Engineer: The target is mitochondrial glutaredoxin-2.

Target sequence: MGNQSSSDPEQLSMSKEFVEATIRDNKVVVFSKTYCPYCKMAKQQLNKYKGKYKEEPLIIEIENRKDCEQIQAILGKITGGRTVPRVFINGKCIGGGSETKAAEDSGQLKVMLSDAGAI

Starting binder sequence: NEQRRQLRGFEQHIERKIREGRRTGQPREAARQILRILRDQAEERQAERRRRQQNPELFQNEQENRELEELYELMMQAIRRFLREVRRLLA

Folding the sequences together gives this model.
């Protein structure tokens, strides 16, 4: 009886469906790790609009999920970057923490949030 | 300074894992978990820096660029410091 590969195509498919549905079904999504300073930076920019959200950002903390590696692989394929944070507004990746901060500093983050109907 | 506040959260996270390993009598397991975190963070910081360099049109504020570079340097310094501490746990 030979050993199977540790990969599970069904698990990868489930993780892909989760990532894609989360991005599709929510106006603002952040894939994040709680200890990551750049993830905190992204959240801090989005929190400047606290009280104005019609739909609050959805934060997915992945570091303790069993499919963390699969989620990062999927983010890599979708966005060209597998690292967290990955920030999506209206289904489009705007980048990570530094891109979110740059968008806030330029006034573009407010435009993106408004255009998505999130604020 | 917000960069230093964000760095403190990361540092506290690593410090808690070190203390937990000592408390539970599992310092080598804690060290392995910390090594994984440190490698992940180094890779993420390098990728972030590359994205800033590759997309200068998005990063036109010189003060903000200096702040992001400072956070990068502080993170790499912290990673090196914790790598030394983790080696002591594995010795």
């Amino acid at each position: 009886m030979g050993n199977q590969s540790s990969s599970d195509p069904e698990q990868l498919s489930m993780s892909k469906e989760f990532v894609e549905a989360t991005i599709r079904d929510n106006k603002v999504v952040v894939f994040s790790k709680t200890y990551c300073p750049y993830c905190k930076m992204a959240k801090q920019q989005l929190n400047k609009y606290k009280g104005k959200y019609k739909e609050e950002p959805l934060i997915i903390e992945i570091e303790n999920r069993k499919d963390c590696e699969q989620i990062q692989a999927i983010l890599g394929k979708i966005t060209g970057g597998r690292t967290v944070p990955r920030v999506f507004i209206n289904g489009k990746c705007i980048g990570g923490g530094s891109e979110t901060k740059a968008a806030e500093d330029s006034g573009q983050l407010k435009v993106m949030l408004s255009d998505a109907g999130a604020i | 300074n917000e960069q230093r506040r964000q760095l403190r959260g990361f540092e506290q996270h690593i410090e808690r894992k070190i203390r937990e390993g000592r408390r539970t009598g599992q310092p080598r397991e804690a060290a392995r978990q910390i090594l994984r975190i440190l490698r992940d963070q180094a890779e993420e910081r390098q990728a972030e820096r590359r994205r800033r360099q590759q997309n200068p049109e998005l990063f036109q504020n010189e003060q903000e660029n200096r702040e992001l570079e400072e956070l990068y340097e502080l993170m790499m310094q912290a990673i090196r410091r914790f790598l030394r501490e983790v080696r002591r746990l594995l010795a």

Analyst: Every structure and outcome here is a computed prediction, and none has been measured.

Engineer: The first trial is R51N in the binder. Keep or toss, binding-wise?

Analyst: Toss; predicted binding is far worse. Arg51, on the binder's second helix, forms a salt bridge with target Glu99, though it sits near the like-charged target Arg86. Asparagine offers Glu99 only a hydrogen bond, and binder Glu48 stops packing against target Ser98. These changes alone don't explain so large a drop.

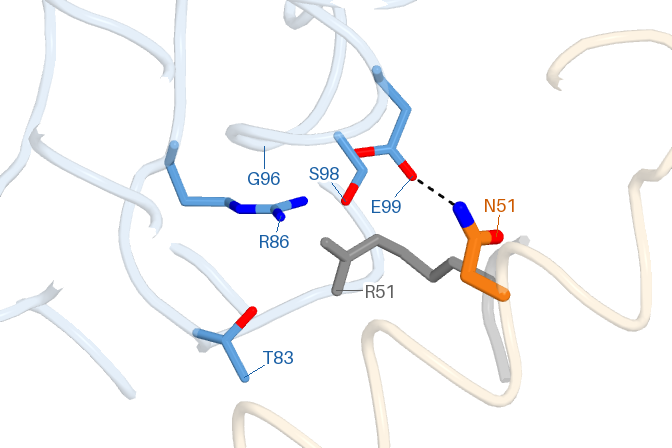
R51N near target Arg86, Ser98 and Glu99, with the old side chain gray, the new one orange and target residues blue. Throughout, dashed lines are the polar contacts of just the one model drawn; a bond that most other predictions lack is treated as absent in the text.

Engineer: Does the F10Q variant hold on to the target more tightly?

Analyst: Seemingly not; its modelled grip loosens. Both side chains reach from the first helix to target Pro37. Presumably an aromatic face suits proline's nonpolar ring better than a polar amide does.

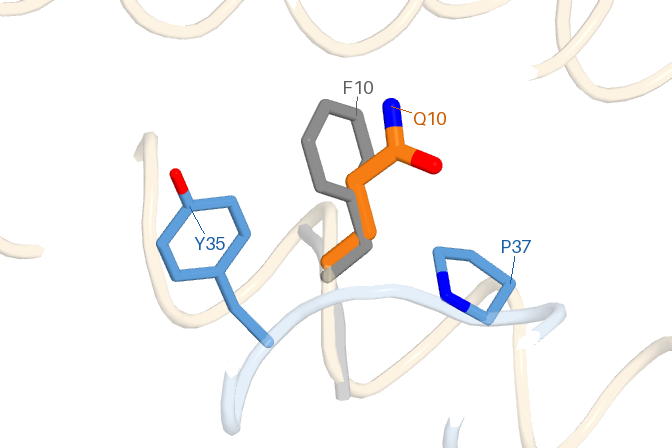
F10Q beside target Tyr35 and Pro37.

Engineer: Would L68Y hurt how this binder sticks to the target?

Analyst: Yes, it's predicted to hurt badly. Leu68, on the third helix, rests against target Met41 and Ser98. Tyrosine meets target Tyr38 instead, and binder Glu2 and Gln6 lose their hydrogen bonds to target Gln44. The larger ring may not fit the space leucine fills.

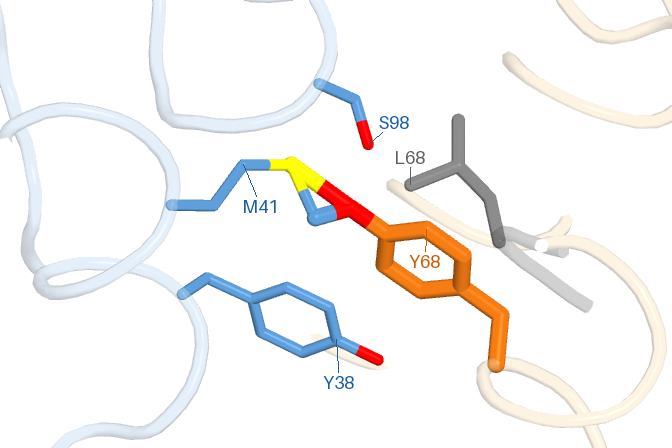
L68Y with target Tyr38, Met41 and Ser98.

Engineer: L71I: keep or toss?

Analyst: Toss; binding is expected to worsen. Either residue at this third-helix position touches target Tyr38, so the contacts give no clear reason. Isoleucine branches closer to the backbone, which might suit the helix or the local packing less well.

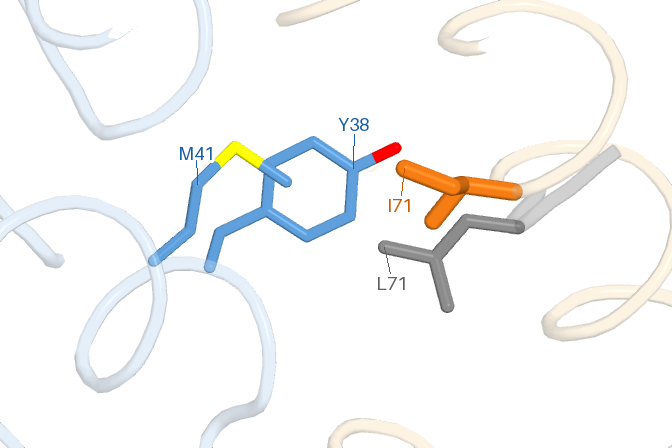
L71I next to target Tyr38 and Met41.

Engineer: Does Q6L+R51G hold on more tightly?

Analyst: Yes, according to the prediction, and it becomes the current lead. On the first helix, Gln6 touches target Pro37 and hydrogen-bonds to target Gln44, whereas Leu6 lies against target Lys40 and Met41, whose long side chains offer nonpolar surface. Gly51 has no lasting target contact, giving up both the salt bridge to Glu99 and the closeness to Arg86. Meanwhile, the salt bridge to target Lys101 passes from binder Glu64 to binder Glu67. The mutations come together, so neither can take the credit alone.

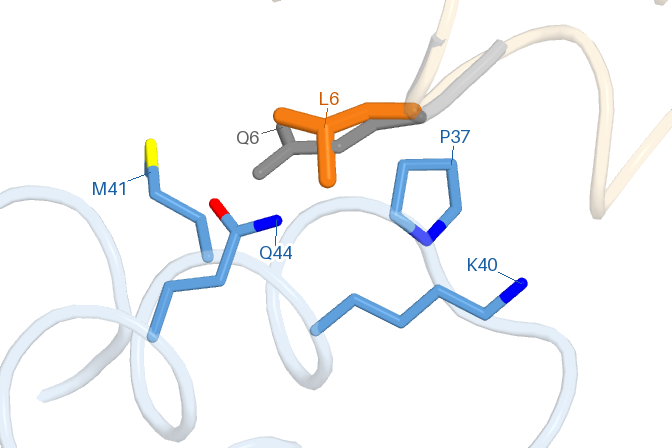
Q6L among target Pro37, Lys40, Met41 and Gln44.

Engineer: Would adding Y72F hurt binding?

Analyst: No, the prediction shows no real effect, and the current lead keeps its tyrosine. This third-helix position has a backbone hydrogen bond with target Tyr38 that survives the swap, which may be why the hydroxyl seems dispensable here.

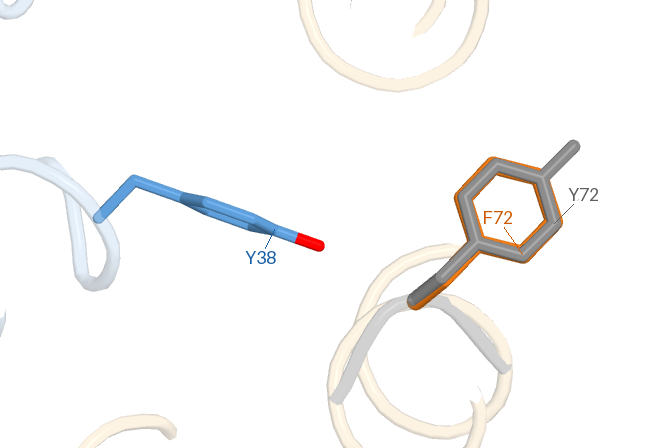
Y72F alongside target Tyr38.

Engineer: L6I+G51R: keep or toss, binding-wise?

Analyst: Toss; computed binding falls below that of the current lead. Ile6 touches target Pro37 in place of Lys40 and Met41. Arg51 regains its salt bridge to target Glu99, along with the like charge of target Arg86 nearby. Binder Glu44 also loses its links to target Lys33 and Gln72. Either mutation, or both, could be responsible.

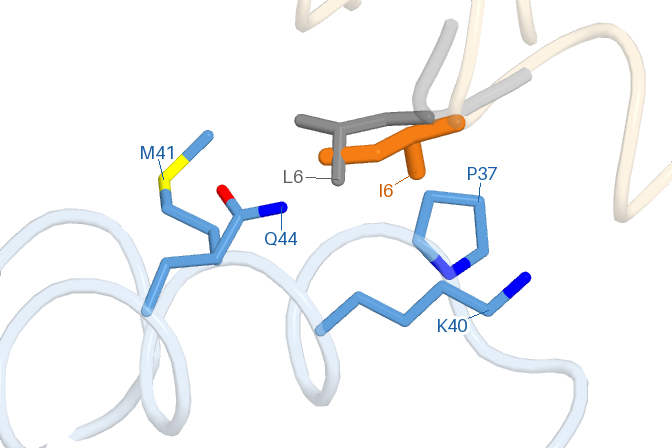
L6I with target Pro37, Lys40, Met41 and Gln44.

Engineer: Does the L68G variant grip the target more tightly?

Analyst: Seemingly not; its predicted hold is far weaker. Leucine's packing against target Met41 and Ser98 disappears, and glycine only grazes target Tyr38. The salt bridge from binder Glu67 to target Lys101 goes too, as does the backbone hydrogen bond between binder Tyr72 and target Tyr38. Glycine probably leaves a gap and may also loosen the helix.

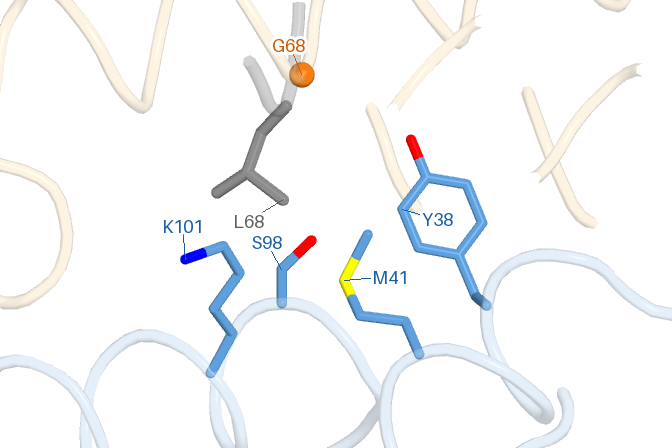
L68G facing target Tyr38, Met41, Ser98 and Lys101.

Engineer: Would L6P hurt how the binder sticks?

Analyst: Yes, it's expected to hurt. Proline gives up leucine's contacts with target Lys40 and Met41 and hardly reaches target Pro37. Binder Glu2 also loses its hydrogen bond to target Gln44. Having no backbone amide hydrogen, proline could be disturbing the start of the helix as well as covering less surface.

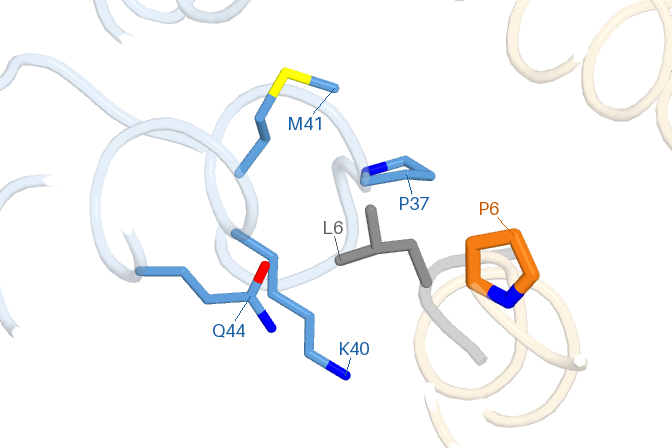
L6P near target Pro37, Lys40, Met41 and Gln44.

Engineer: L68E: keep or toss?

Analyst: Toss; modelled binding worsens sharply. Glutamate still touches target Met41 and makes a hydrogen bond to target Ser98. Binder Glu48, however, leaves target Tyr38 and Ser98 and pairs with target Arg86. A charge in leucine's place is probably costly to bury and may push Glu48 away.

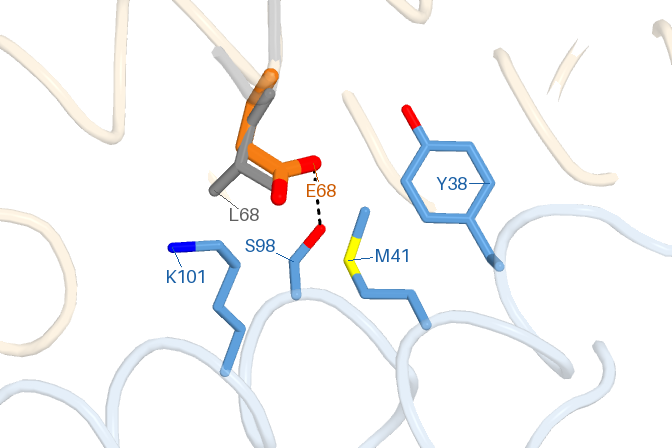
L68E among target Tyr38, Met41, Ser98 and Lys101.

Engineer: Does L58W hold on to the target more tightly?

Analyst: Seemingly not; its computed grip stays similar, so Leu58 stays. This residue in a binder loop just brushes target Glu99 and Ala102. Tryptophan lies against target Glu99 and Met112 and hydrogen-bonds to the Glu99 backbone. The added contact brings no clear predicted gain, and the structure doesn't show why.

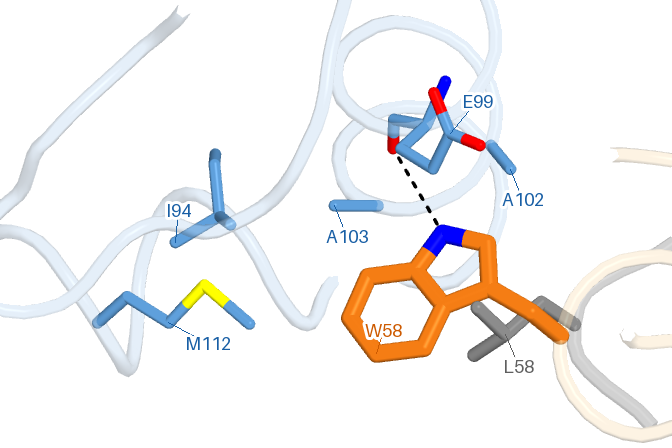
L58W beside target Glu99, Ala102 and Met112.

Engineer: Would L68V hurt binding?

Analyst: Yes, a large loss is predicted. Where leucine sits against target Met41 and Ser98, valine makes only glancing contact with target Tyr38 and Ser98. Farther off, binder Phe10 comes away from target Pro37, and binder Glu2 from target Gln44. Being hydrophobic is apparently not enough here without leucine's reach and shape.

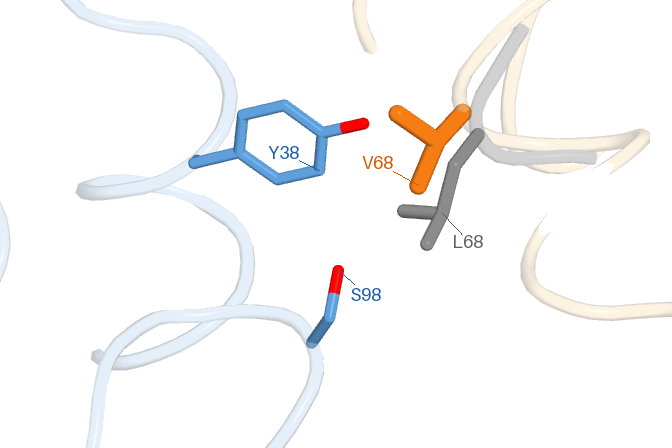
L68V near target Tyr38 and Ser98, with the old binder laid onto the new pose.

Engineer: G9D: keep or toss, binding-wise?

Analyst: Toss; predicted binding worsens. Gly9, on the first helix, has no consistent partner on the target, while aspartate forms a salt bridge with target Lys40. That looks favorable, so the contacts don't account for the result. An exposed ion pair may simply repay too little of the cost of shedding water.

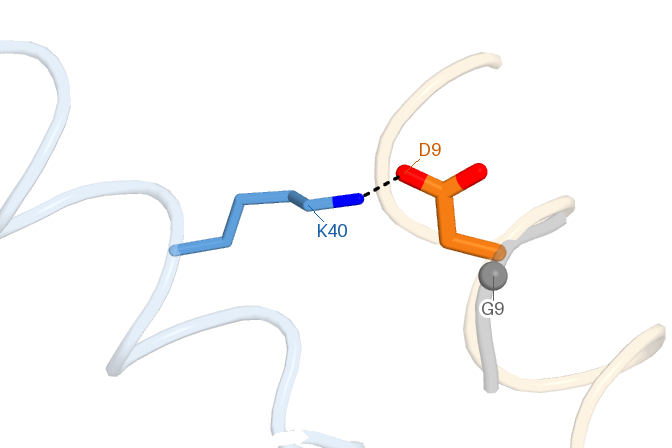
G9D next to target Lys40.

Engineer: Does the L68Q variant hold on more tightly?

Analyst: Seemingly not; its grip is predicted to loosen. Glutamine keeps leucine's contacts with target Met41 and Ser98 and adds a hydrogen bond to Ser98. But binder Glu48 again leaves target Tyr38 and Ser98, this time for target Thr83 and Arg86. The loss is smaller than with glutamate, suggesting that polarity is unwelcome here and a negative charge more so.

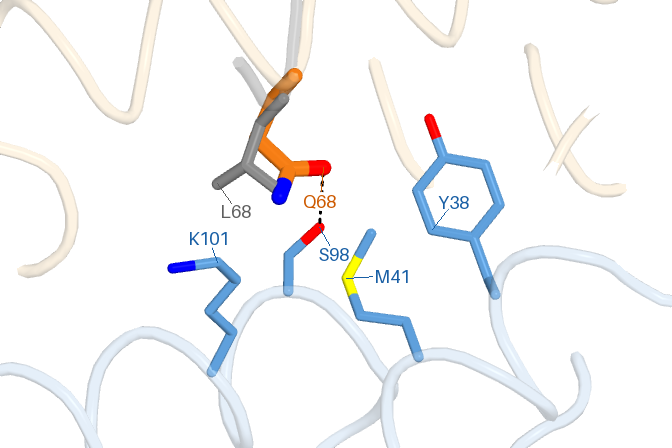
L68Q with target Tyr38, Met41, Ser98 and Lys101.

Engineer: Would E64V hurt how this binder sticks to the target?

Analyst: No, it's predicted to help, actually, and it joins Q6L+R51G in the current lead. Glu64, on the third helix, touches target Ala102 and Asp105, placing its negative charge close to the aspartate's. Valine keeps contact with Asp105 without that charge, and binder Glu67 now packs against target Lys101. Relief of repulsion is a plausible explanation.

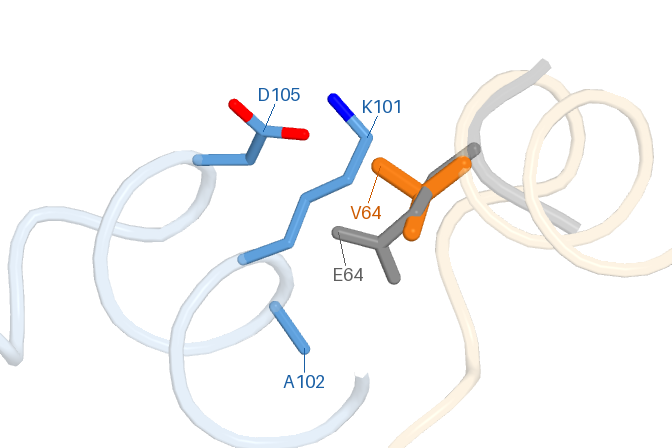
E64V facing target Lys101, Ala102 and Asp105.

Engineer: E44V: keep or toss?

Analyst: Keep; computed binding improves, so the current lead takes this mutation too. Glu44, on the second helix, has a salt bridge to target Lys33, a hydrogen bond to target Gln72 and contact with target Thr83. Valine drops the polar links and nestles against target Tyr38 and Thr83. Binder Glu43 and Ala47 also settle onto Thr83, and Glu43 pairs with target Arg82, although binder Arg45 leaves Tyr38 and some packing against target Ser98 is lost. The new packing and ion pair may outweigh what is given up.

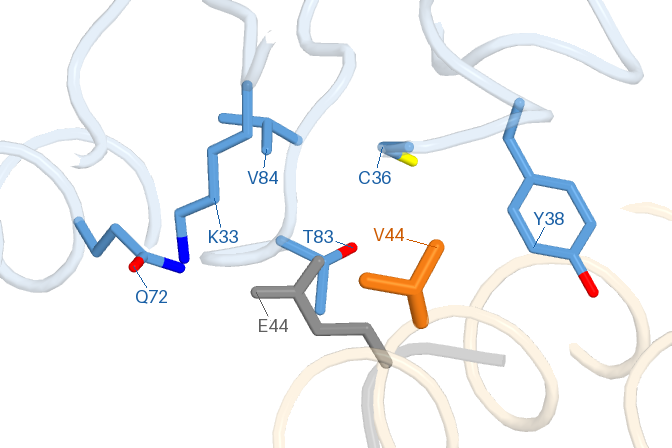
E44V among target Lys33, Tyr38, Gln72 and Thr83.

Engineer: Which design comes out best overall?

Analyst: The one carrying Q6L+E44V+R51G+E64V. Its predicted binding is far better than that of the starting design, and its interface is modelled with confidence.

Final sequence: NEQRRLLRGFEQHIERKIREGRRTGQPREAARQILRILRDQAEVRQAERRGRQQNPELFQNEQVNRELEELYELMMQAIRRFLREVRRLLA

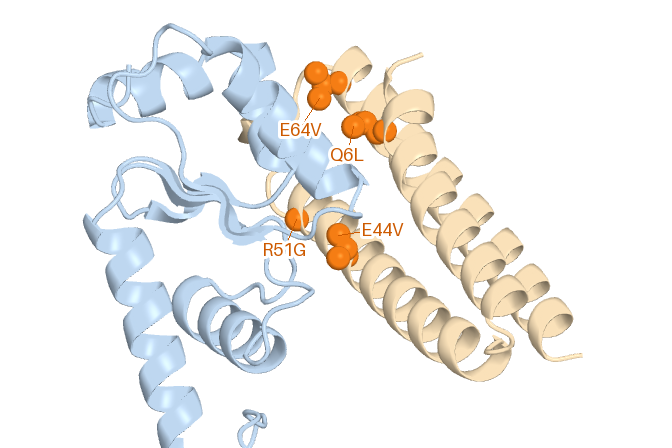
The whole final complex, with the target pale blue, the binder pale orange and the side chains that differ from the start as orange spheres.

Engineer: What does this target want from a binder?

Analyst: The predictions favor well-fitted nonpolar side chains over target Tyr35, Pro37, Tyr38 and Met41. The clearest preference is for leucine at binder position 68, spanning target Met41 and Ser98, where smaller, bulkier, polar and charged replacements all fare worse. Binder Phe10 does better than glutamine against target Pro37, and binder Leu71 better than isoleucine against target Tyr38. At binder position 6, leucine beats proline, though its advantage over glutamine and isoleucine can't be separated from the changes at position 51. There, asparagine alone is costly, while glycine works in company with Leu6.

They also favor valine over glutamate at binder position 44, beside target Tyr38 and Thr83, and at position 64, beside the acidic target Asp105. Around this packing, the final model pairs binder Asp40, Glu43 and Glu67 with target Lys33, Arg82 and Lys101 respectively, and binder Glu48 hydrogen-bonds to target Gly97 and Ser98, though no trial tests those binder residues directly. Binder positions 58 and 72 tolerate the aromatic swaps tried.

The predictions argue against gaps or polar groups in the nonpolar patch, proline early in the first helix, an acid facing target Asp105, and assuming that an extra salt bridge or hydrogen bond will tighten binding.